Side-chain changes in a minibinder against the Brevibacterium head-to-tail stopper

Target, the head-to-tail stopper from Brevibacterium: MADELELFWVHKTTVRTYEGSGPFGETYAAPVDVPCFIDSTRKLVRDQTGREVVAEATIQGPVTHAAKFTPESLATINGAERTVLTVATHYSGSLGLPDHFEVTTT

Starting minibinder, 65 residues: LDARNMRDGDIITLDGRRYRVIERIVEHKGRTYRMLLARPLDANGRDDIDAPRNPTLLLVAYELQ

Modelled complex:
């Protein structure tokens, strides 16, 4: 059986993980490239404060990279940095589907 | 689960939750892929906006020949 999970990761995003505020503003980690699937269809999501916001894109990728996408992190899509709004990890073992992270961005 | 027979817009139930199937046809490095995803629905059949707890499922991806 072919590894169908690898076939999803046809795109790439560059993530700069949010590290907090410093004397010169927000601090981010060095950029890291992450294999992923990017869907630029807008969707409504509820962020961590309970507010309904429109996500401009969704990024899905291997769970090993999930920790890099904390809220406020920057993910590059088509040459533009976008802010991470939500992050989730899906473990679908009982369903027999691939595990992945899901990130929504501005 | 035989996801390849699903079509864009199908409503399916997995583990007690309803989803809408979404098809994406993606061109990458000269190859064409068919990808099926499933967005979770709320009780009213609308997109479930609590995505962090109920993310979009990745059903299947394969190259079209």
């Amino acid at each position: 059986m072919a590894d169908e999970l690898e076939l999803f990761w046809v795109h790439k995003t560059t993530v700069r993980t949010y590290e907090g505020s410093g004397p010169f503003g927000e601090t981010y980690a060095a950029p890291v490239d992450v294999p992923c699937f990017i869907d630029s269809t807008r969707k409504l999501v509820r962020d961590q404060t309970g507010r309904e916001v429109v996500a401009e894109a969704t990024i899905q990728g291997p769970v090993t990279h999930a920790a890099k996408f904390t809220p406020e992190s920057l993910a590059t899509i088509n040459g533009a940095e976008r802010t991470v709004l939500t992050v989730a990890t899906h473990y679908s073992g009982s369903l027999g589907l691939p595990d992945h992270f899901e990130v929504t961005t501005t | 689960l035989d996801a390849r027979n699903m079509r864009d817009g199908d409503i399916i139930t997995l583990d007690g939750r309803r989803y809408r199937v979404i098809e994406r046809i993606v061109e990458h490095k000269g190859r064409t892929y068919r990808m099926l995803l499933a967005r979770p629905l709320d009780a009213n059949g609308r997109d479930d906006i609590d995505a962090p707890r109920n993310p979009t499922l990745l059903l299947v991806a394969y190259e079209l020949q």

The site included a hydrophobic patch around target Leu7, Phe8, Val10 and Phe37, which met the binder's strands. A binder loop ran along target Leu44 to Arg46 and continued to target Gln60, His100 and Glu102. All structures were modeled, and every effect on binding is a prediction drawn from them, not a measurement. Each variant was built on and compared with the baseline, the best design at that point.

Predicted binding after Arg4 to Tyr, Leu37 to Ala and Pro55 to Asn was much weaker. Binder Leu37 had rested against target Phe8 and Phe37, and Pro55 against target His90, while Arg4 had no consistent partner. The variant could not be placed reliably. Lost hydrophobic contact was a plausible cause, but no change was isolated.

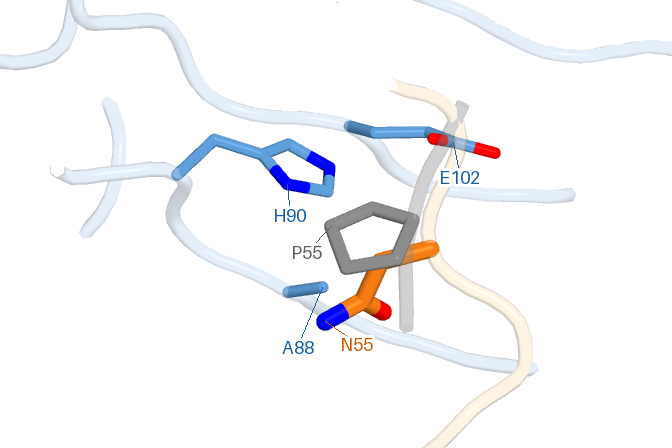
Pro55 to Asn near target Ala88, His90 and Glu102, with the old side chain gray, the new one orange and target residues blue. Throughout, dashed lines are the polar contacts of just the one model drawn; a bond that most other predictions lack is treated as absent in the text.

Swapped into the baseline, Ile49 to Tyr severely impaired modeled binding. The isoleucine had nestled against target Leu44, Val45, Arg46 and Glu52, with a backbone hydrogen bond to that arginine. No dependable complex emerged with tyrosine, whose large ring may have fitted poorly beside this strand.

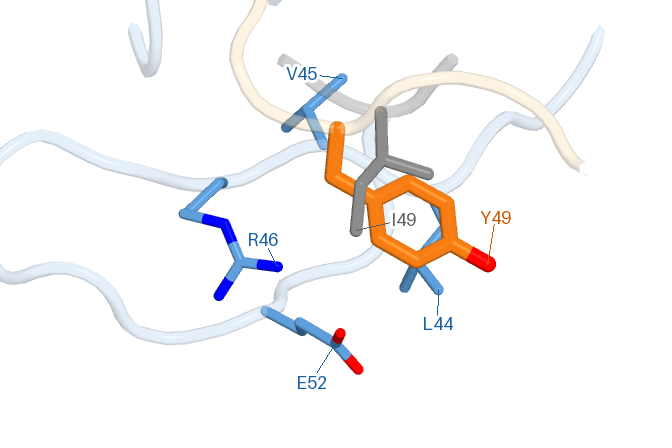
Ile49 to Tyr beside target Leu44, Val45, Arg46 and Glu52.

With Thr56 to Ser and Leu58 to Arg installed, the design was predicted to be an inferior binder. Binder Thr56 had hydrogen-bonded to target Gln60, His100 and Glu102, and Leu58 had sat among target Phe8, Trp9, Gln60 and His100. The new arrangement was uncertain, though burying a charge in that largely aromatic pocket could have been costly.

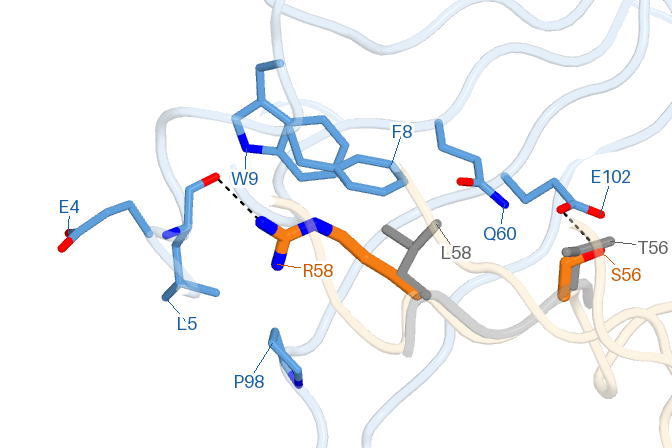
Leu58 to Arg and Thr56 to Ser near target Phe8, Trp9, Gln60 and Glu102.

Next came Ile49 to Leu, Leu58 to Phe and Val60 to Gly, which worsened computed binding. They altered the residues facing target Leu44 to Arg46 and the aromatic pocket, and put a flexible glycine in a binder strand where valine had grazed target Phe8. Without a trustworthy model, the cause stayed open.

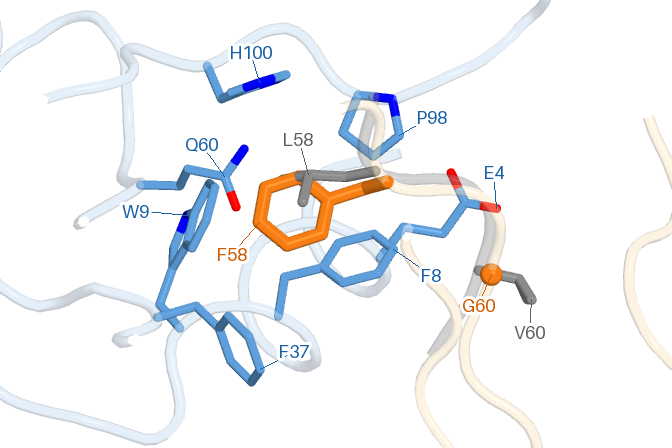
Leu58 to Phe and Val60 to Gly near target Phe8, Trp9, Phe37 and His100.

Binding after Asp50 to Ser and Ala61 to Glu was expected to be far weaker. The first change removed the charge that had paired with target Arg46, and the second added one where alanine had touched target Leu7 and Phe8. Either could have hurt, and the variant found no convincing placement.

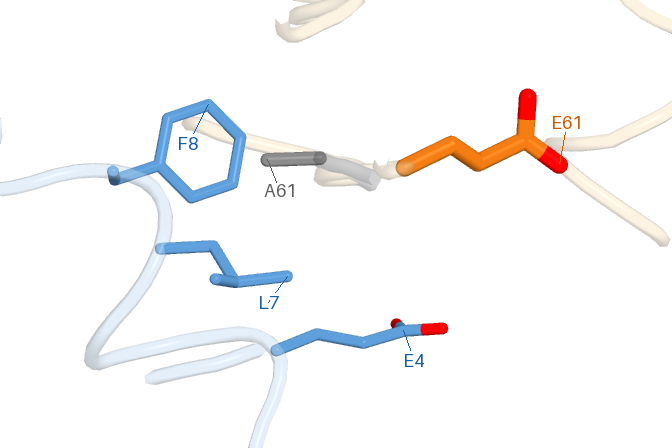
Ala61 to Glu, with the variant laid onto the earlier design's pose, near target Glu4, Leu7 and Phe8.

Introduced into the baseline, Val26 to Asn, Ile49 to Glu and Val60 to Tyr sharply impaired predicted binding. Polar groups replaced hydrocarbon against target Val10 and Leu44 to Arg46, and a bulky ring replaced the valine near target Phe8. The complex was too uncertain to show which mattered.

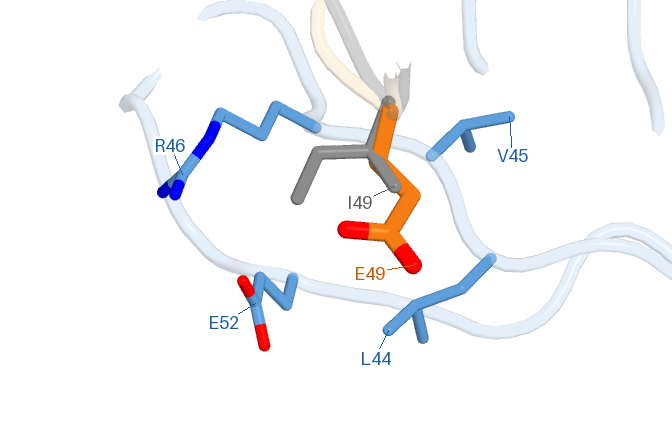
Ile49 to Glu beside target Leu44, Val45, Arg46 and Glu52.

With Arg4 to His installed, the design was modeled as a roughly equivalent binder. Neither side chain kept a contact with the target, which probably explained the indifference. The starting design remained the baseline.

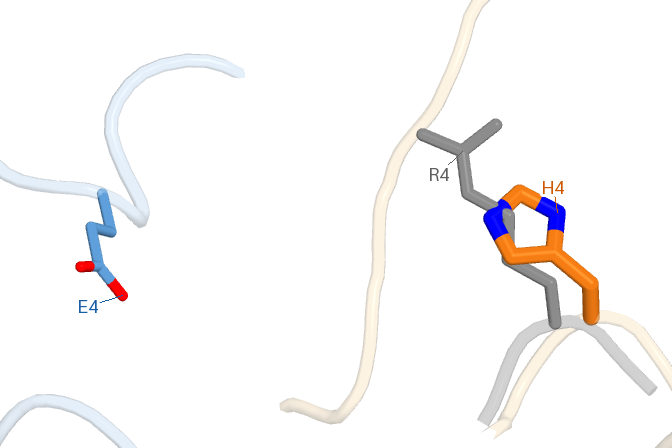
Arg4 to His, shown with target Glu4.

The next change was Ala61 to Leu, which worsened predicted binding. Alanine had fitted against target Leu7 and Phe8, whereas leucine gave no reliable complex. Its hydrophobic character suited the patch, so its particular shape may have been the difficulty.

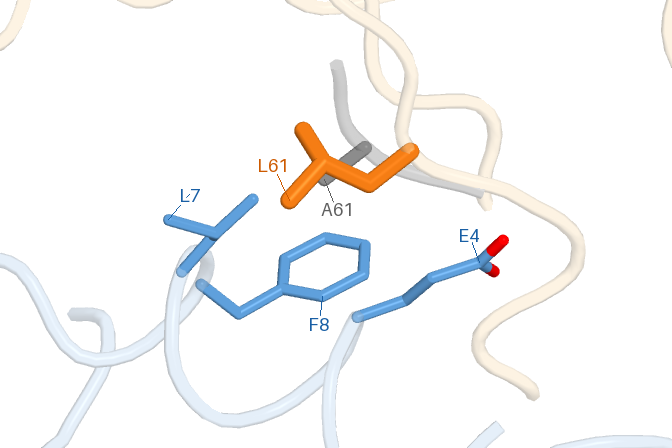
Ala61 to Leu near target Glu4, Leu7 and Phe8.

Computed binding after Pro52 to Tyr was much stronger, and this variant became the baseline. Proline had only brushed target Ala88, but tyrosine lay across target Arg46, Asp47, Gln48 and Thr86. Binder Ala51 also gained contact with target Val45 and Thr86, and binder Pro55 with target Ala88, although binder Arg39 lost its salt bridge to target Asp39. The broad ring probably covered unused surface and helped seat the loop.

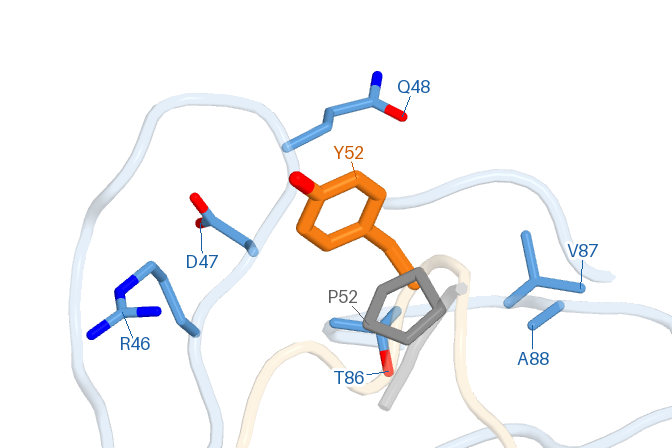
Pro52 to Tyr near target Arg46, Asp47, Gln48 and Thr86.

Swapped into this new baseline, Arg39 to His, Tyr52 to Leu and Pro55 to Val greatly impaired predicted binding. Binder Leu52 kept none of the tyrosine's contacts. His39 skimmed target Lys43, where arginine had brought a like charge, and Val55 stayed on target Ala88 while exchanging target Glu102 for His90. Losing the ring was a plausible contributor, though it was not tested alone.

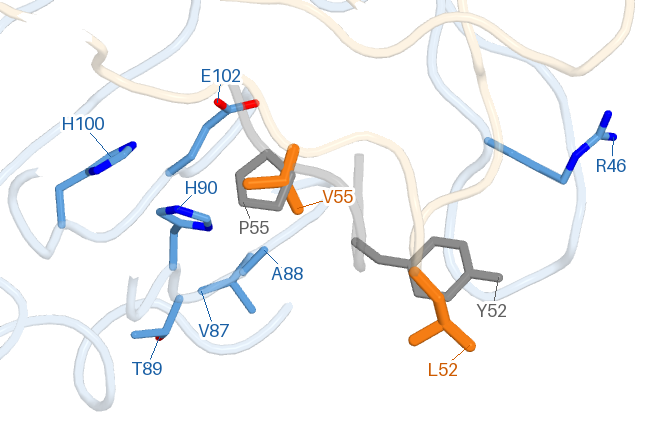
Pro55 to Val and Tyr52 to Leu near target Arg46, Ala88, His90 and Glu102.

With Leu58 to Phe installed, the design was expected to be a far inferior binder. The ring kept leucine's partners and added target Phe37 and Pro98, and binder Tyr52 gained a hydrogen bond to target Gln48. However, binder Asp50 lost its salt bridge to target Arg46, and binder Ala61 left target Leu7. Accommodating the larger residue may have disturbed the fit elsewhere.

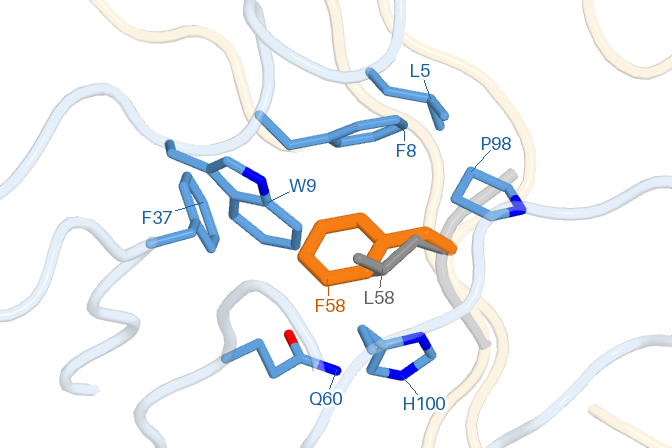
Leu58 to Phe among target Phe8, Trp9, Phe37, Pro98 and His100.

Then came Leu58 to Pro, which worsened modeled binding. Proline still met target Phe8 and His100 but no longer reached target Trp9 or Gln60. It probably left the pocket underfilled, a loss that new contact between binder Leu37 and target Phe37 did not offset.

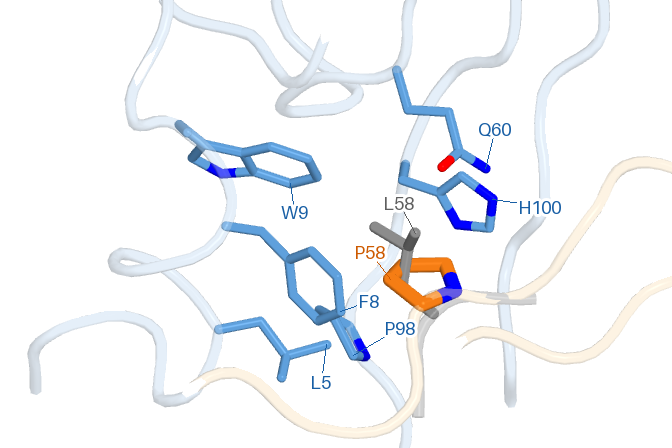
Leu58 to Pro near target Phe8, Trp9, Gln60 and His100.

Predicted binding after His28 to Ile and Arg53 to Gln was weaker. Isoleucine stayed against target Val10 but could not make histidine's hydrogen bond to its backbone, and glutamine lost arginine's faint contact with target Ala88. Either loss could have contributed.

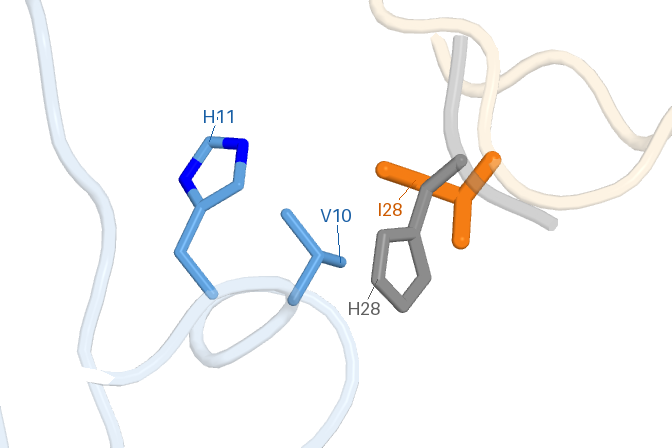
His28 to Ile beside target Val10 and His11.

Swapped into the baseline, Thr56 to Asp, Leu58 to Pro and Glu63 to Pro boosted computed binding, and all three were carried forward. Binder Asp56 kept the backbone hydrogen bonds to target Gln60, His100 and Glu102 and added a salt bridge to target Lys43, despite the nearby negative charge of that glutamate. Pro58 met target Phe8, Pro98 and His100, and Pro63 lightly touched target Leu7, where Glu63 had lacked a partner. Since Pro58 alone had been unfavorable, the gain presumably came from its companions or the combination, possibly through the new charge pair.

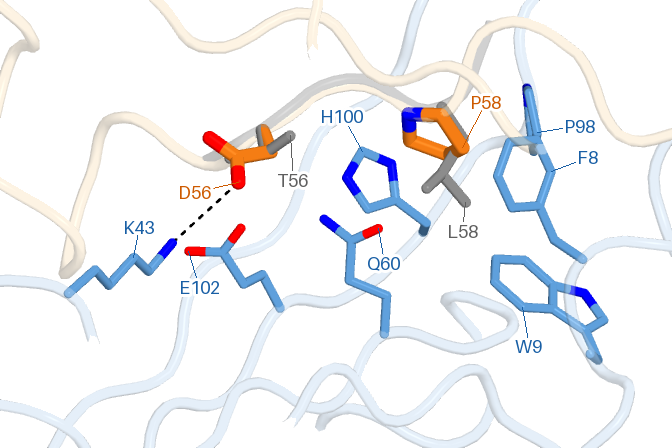
Leu58 to Pro and Thr56 to Asp near target Phe8, Lys43, Gln60, His100 and Glu102.

With Tyr62 to Asp installed, the design was predicted to bind less well. Tyrosine had made only glancing contact with target Leu7, and aspartate made none that lasted. So small a difference did not readily explain the result.

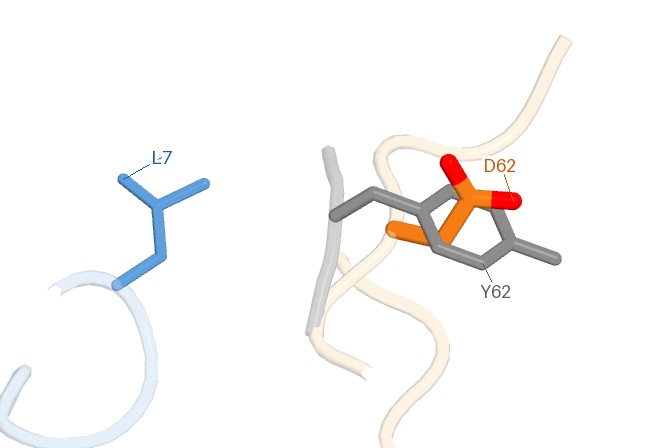
Tyr62 to Asp near target Leu7.

Next were Ile49 to Gln and Val60 to Tyr, which made expected binding much worse. Glutamine kept the backbone pairing with target Arg46 and added another hydrogen bond to it, but lost target Glu52, while binder Tyr52 lost target Thr86. Tyr60, like valine, hardly reached target Phe8. A polar bond may have been a poor substitute for isoleucine's fit, although the two changes were not separated.

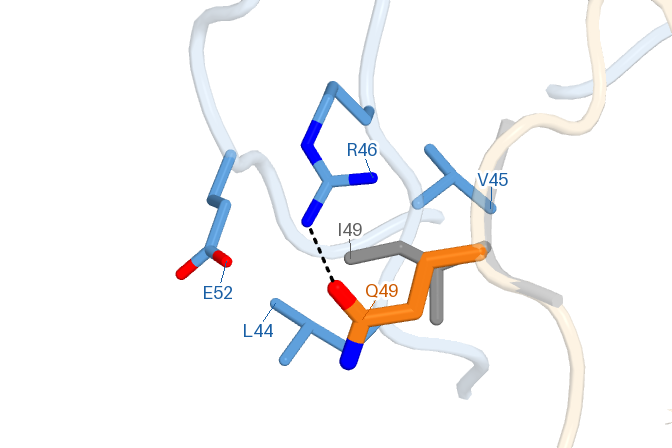
Ile49 to Gln beside target Leu44, Val45, Arg46 and Glu52.

Modeled binding after His28 to Val and Ala61 to Ile was stronger, and both changes entered the baseline. Binder Ile61 extended alanine's coverage of target Leu7 and Phe8 to Val10 and Phe37. Val28 gave up the hydrogen bond to target Val10 but lay against both it and target His11. Nearby contacts rearranged, with binder Val26 gaining target His11 and binder Arg24 and Leu37 leaving target Phe37. Both new residues are beta-branched, which suits strands and might explain the contrast with Leu61. Neither was tried alone, however, and beta-branched Ile28 had been part of an unfavorable pair.

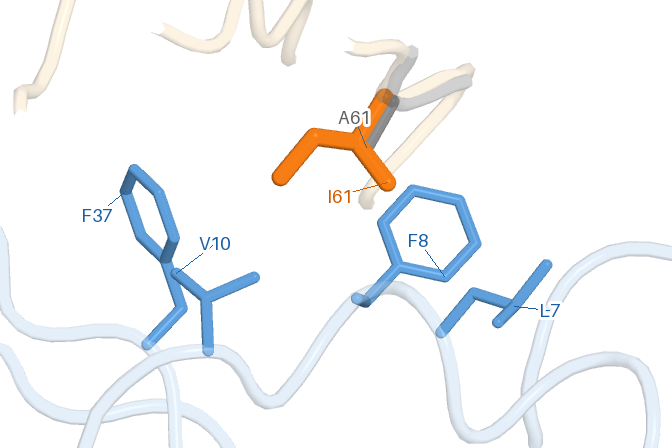
Ala61 to Ile against target Leu7, Phe8, Val10 and Phe37.

Placed in that baseline, Leu57 to Tyr strongly impaired predicted binding. Leucine had touched target His90 and Leu97. Tyrosine kept both, hydrogen-bonded to the histidine and reached target Leu95 and His100. Yet binder Asp50 lost its salt bridge to target Arg46 and binder Tyr52 lost target Asp47, suggesting that the local gains came at the loop's expense.

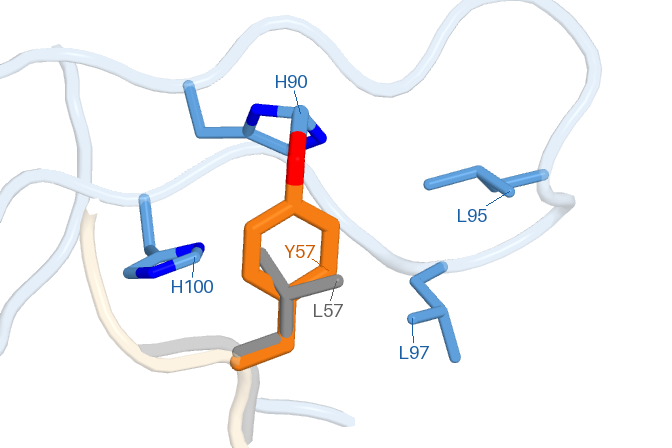
Leu57 to Tyr among target His90, Leu95, Leu97 and His100.

With Arg39 to Glu, Tyr52 to Asn and Leu59 to Phe installed, the design was computed to be a far poorer binder. Binder Glu39 turned a like-charge approach to target Lys43 into a salt bridge, but sat near negatively charged target Glu102. Asn52 retained only target Thr86 of the tyrosine's partners, and Phe59 met target His90 where leucine had met target Leu97. The whole binder also shifted, so no single cause could be assigned.

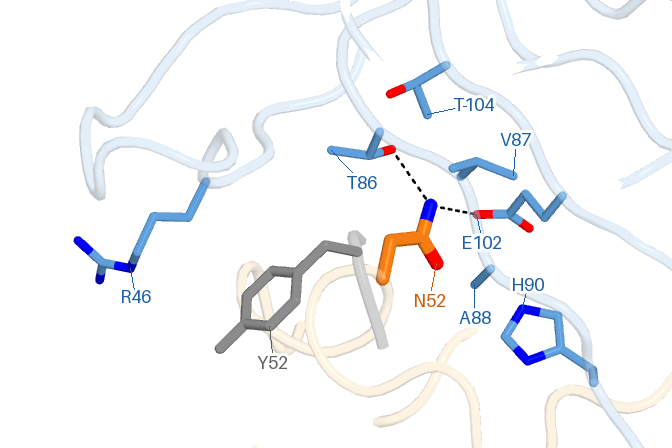
Tyr52 to Asn near target Arg46, Thr86, Val87 and Ala88.

The best design carried His28 to Val, Pro52 to Tyr, Thr56 to Asp, Leu58 to Pro, Ala61 to Ile and Glu63 to Pro. Its interface was modeled with confidence, and its predicted binding was far better than that of the starting design.

Final sequence: LDARNMRDGDIITLDGRRYRVIERIVEVKGRTYRMLLARPLDANGRDDIDAYRNPDLPLVIYPLQ

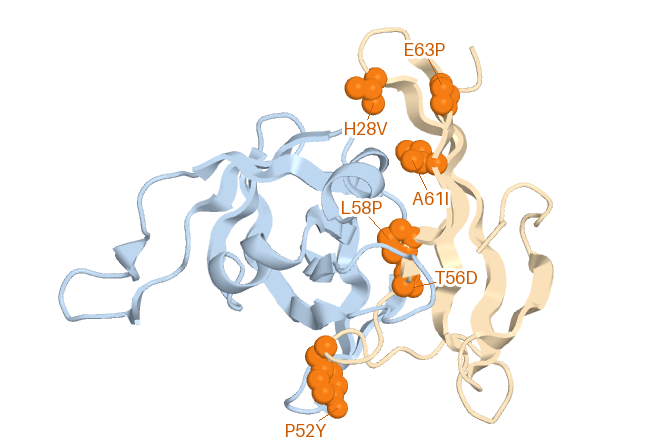
The final complex, with the target pale blue, the binder pale orange and side chains that differ from the start as orange spheres.

In the binder loop, the predictions favored Ile49 along target Leu44 to Arg46, an acidic residue at 50 to pair with that arginine, and Tyr52 across target Arg46 to Gln48 and Thr86. The tyrosine was the only improvement shown in isolation. As parts of combined changes, they favored binder Asp56 near target Lys43 with its backbone hydrogen bonds intact, and branched hydrophobic Val28 and Ile61 on the patch around target Phe8 and Val10. Binder position 58 suited a compact nonpolar residue, with proline preferred to leucine only alongside Asp56 and Pro63. The predictions argued against aromatic rings at binder 49, 57 and 58, leucine at 61 and aspartate at 62. They also disfavored combinations that shrank Tyr52 or put polar groups at hydrophobic contacts, and extra contacts did not help when the salt bridge to target Arg46 was lost with them.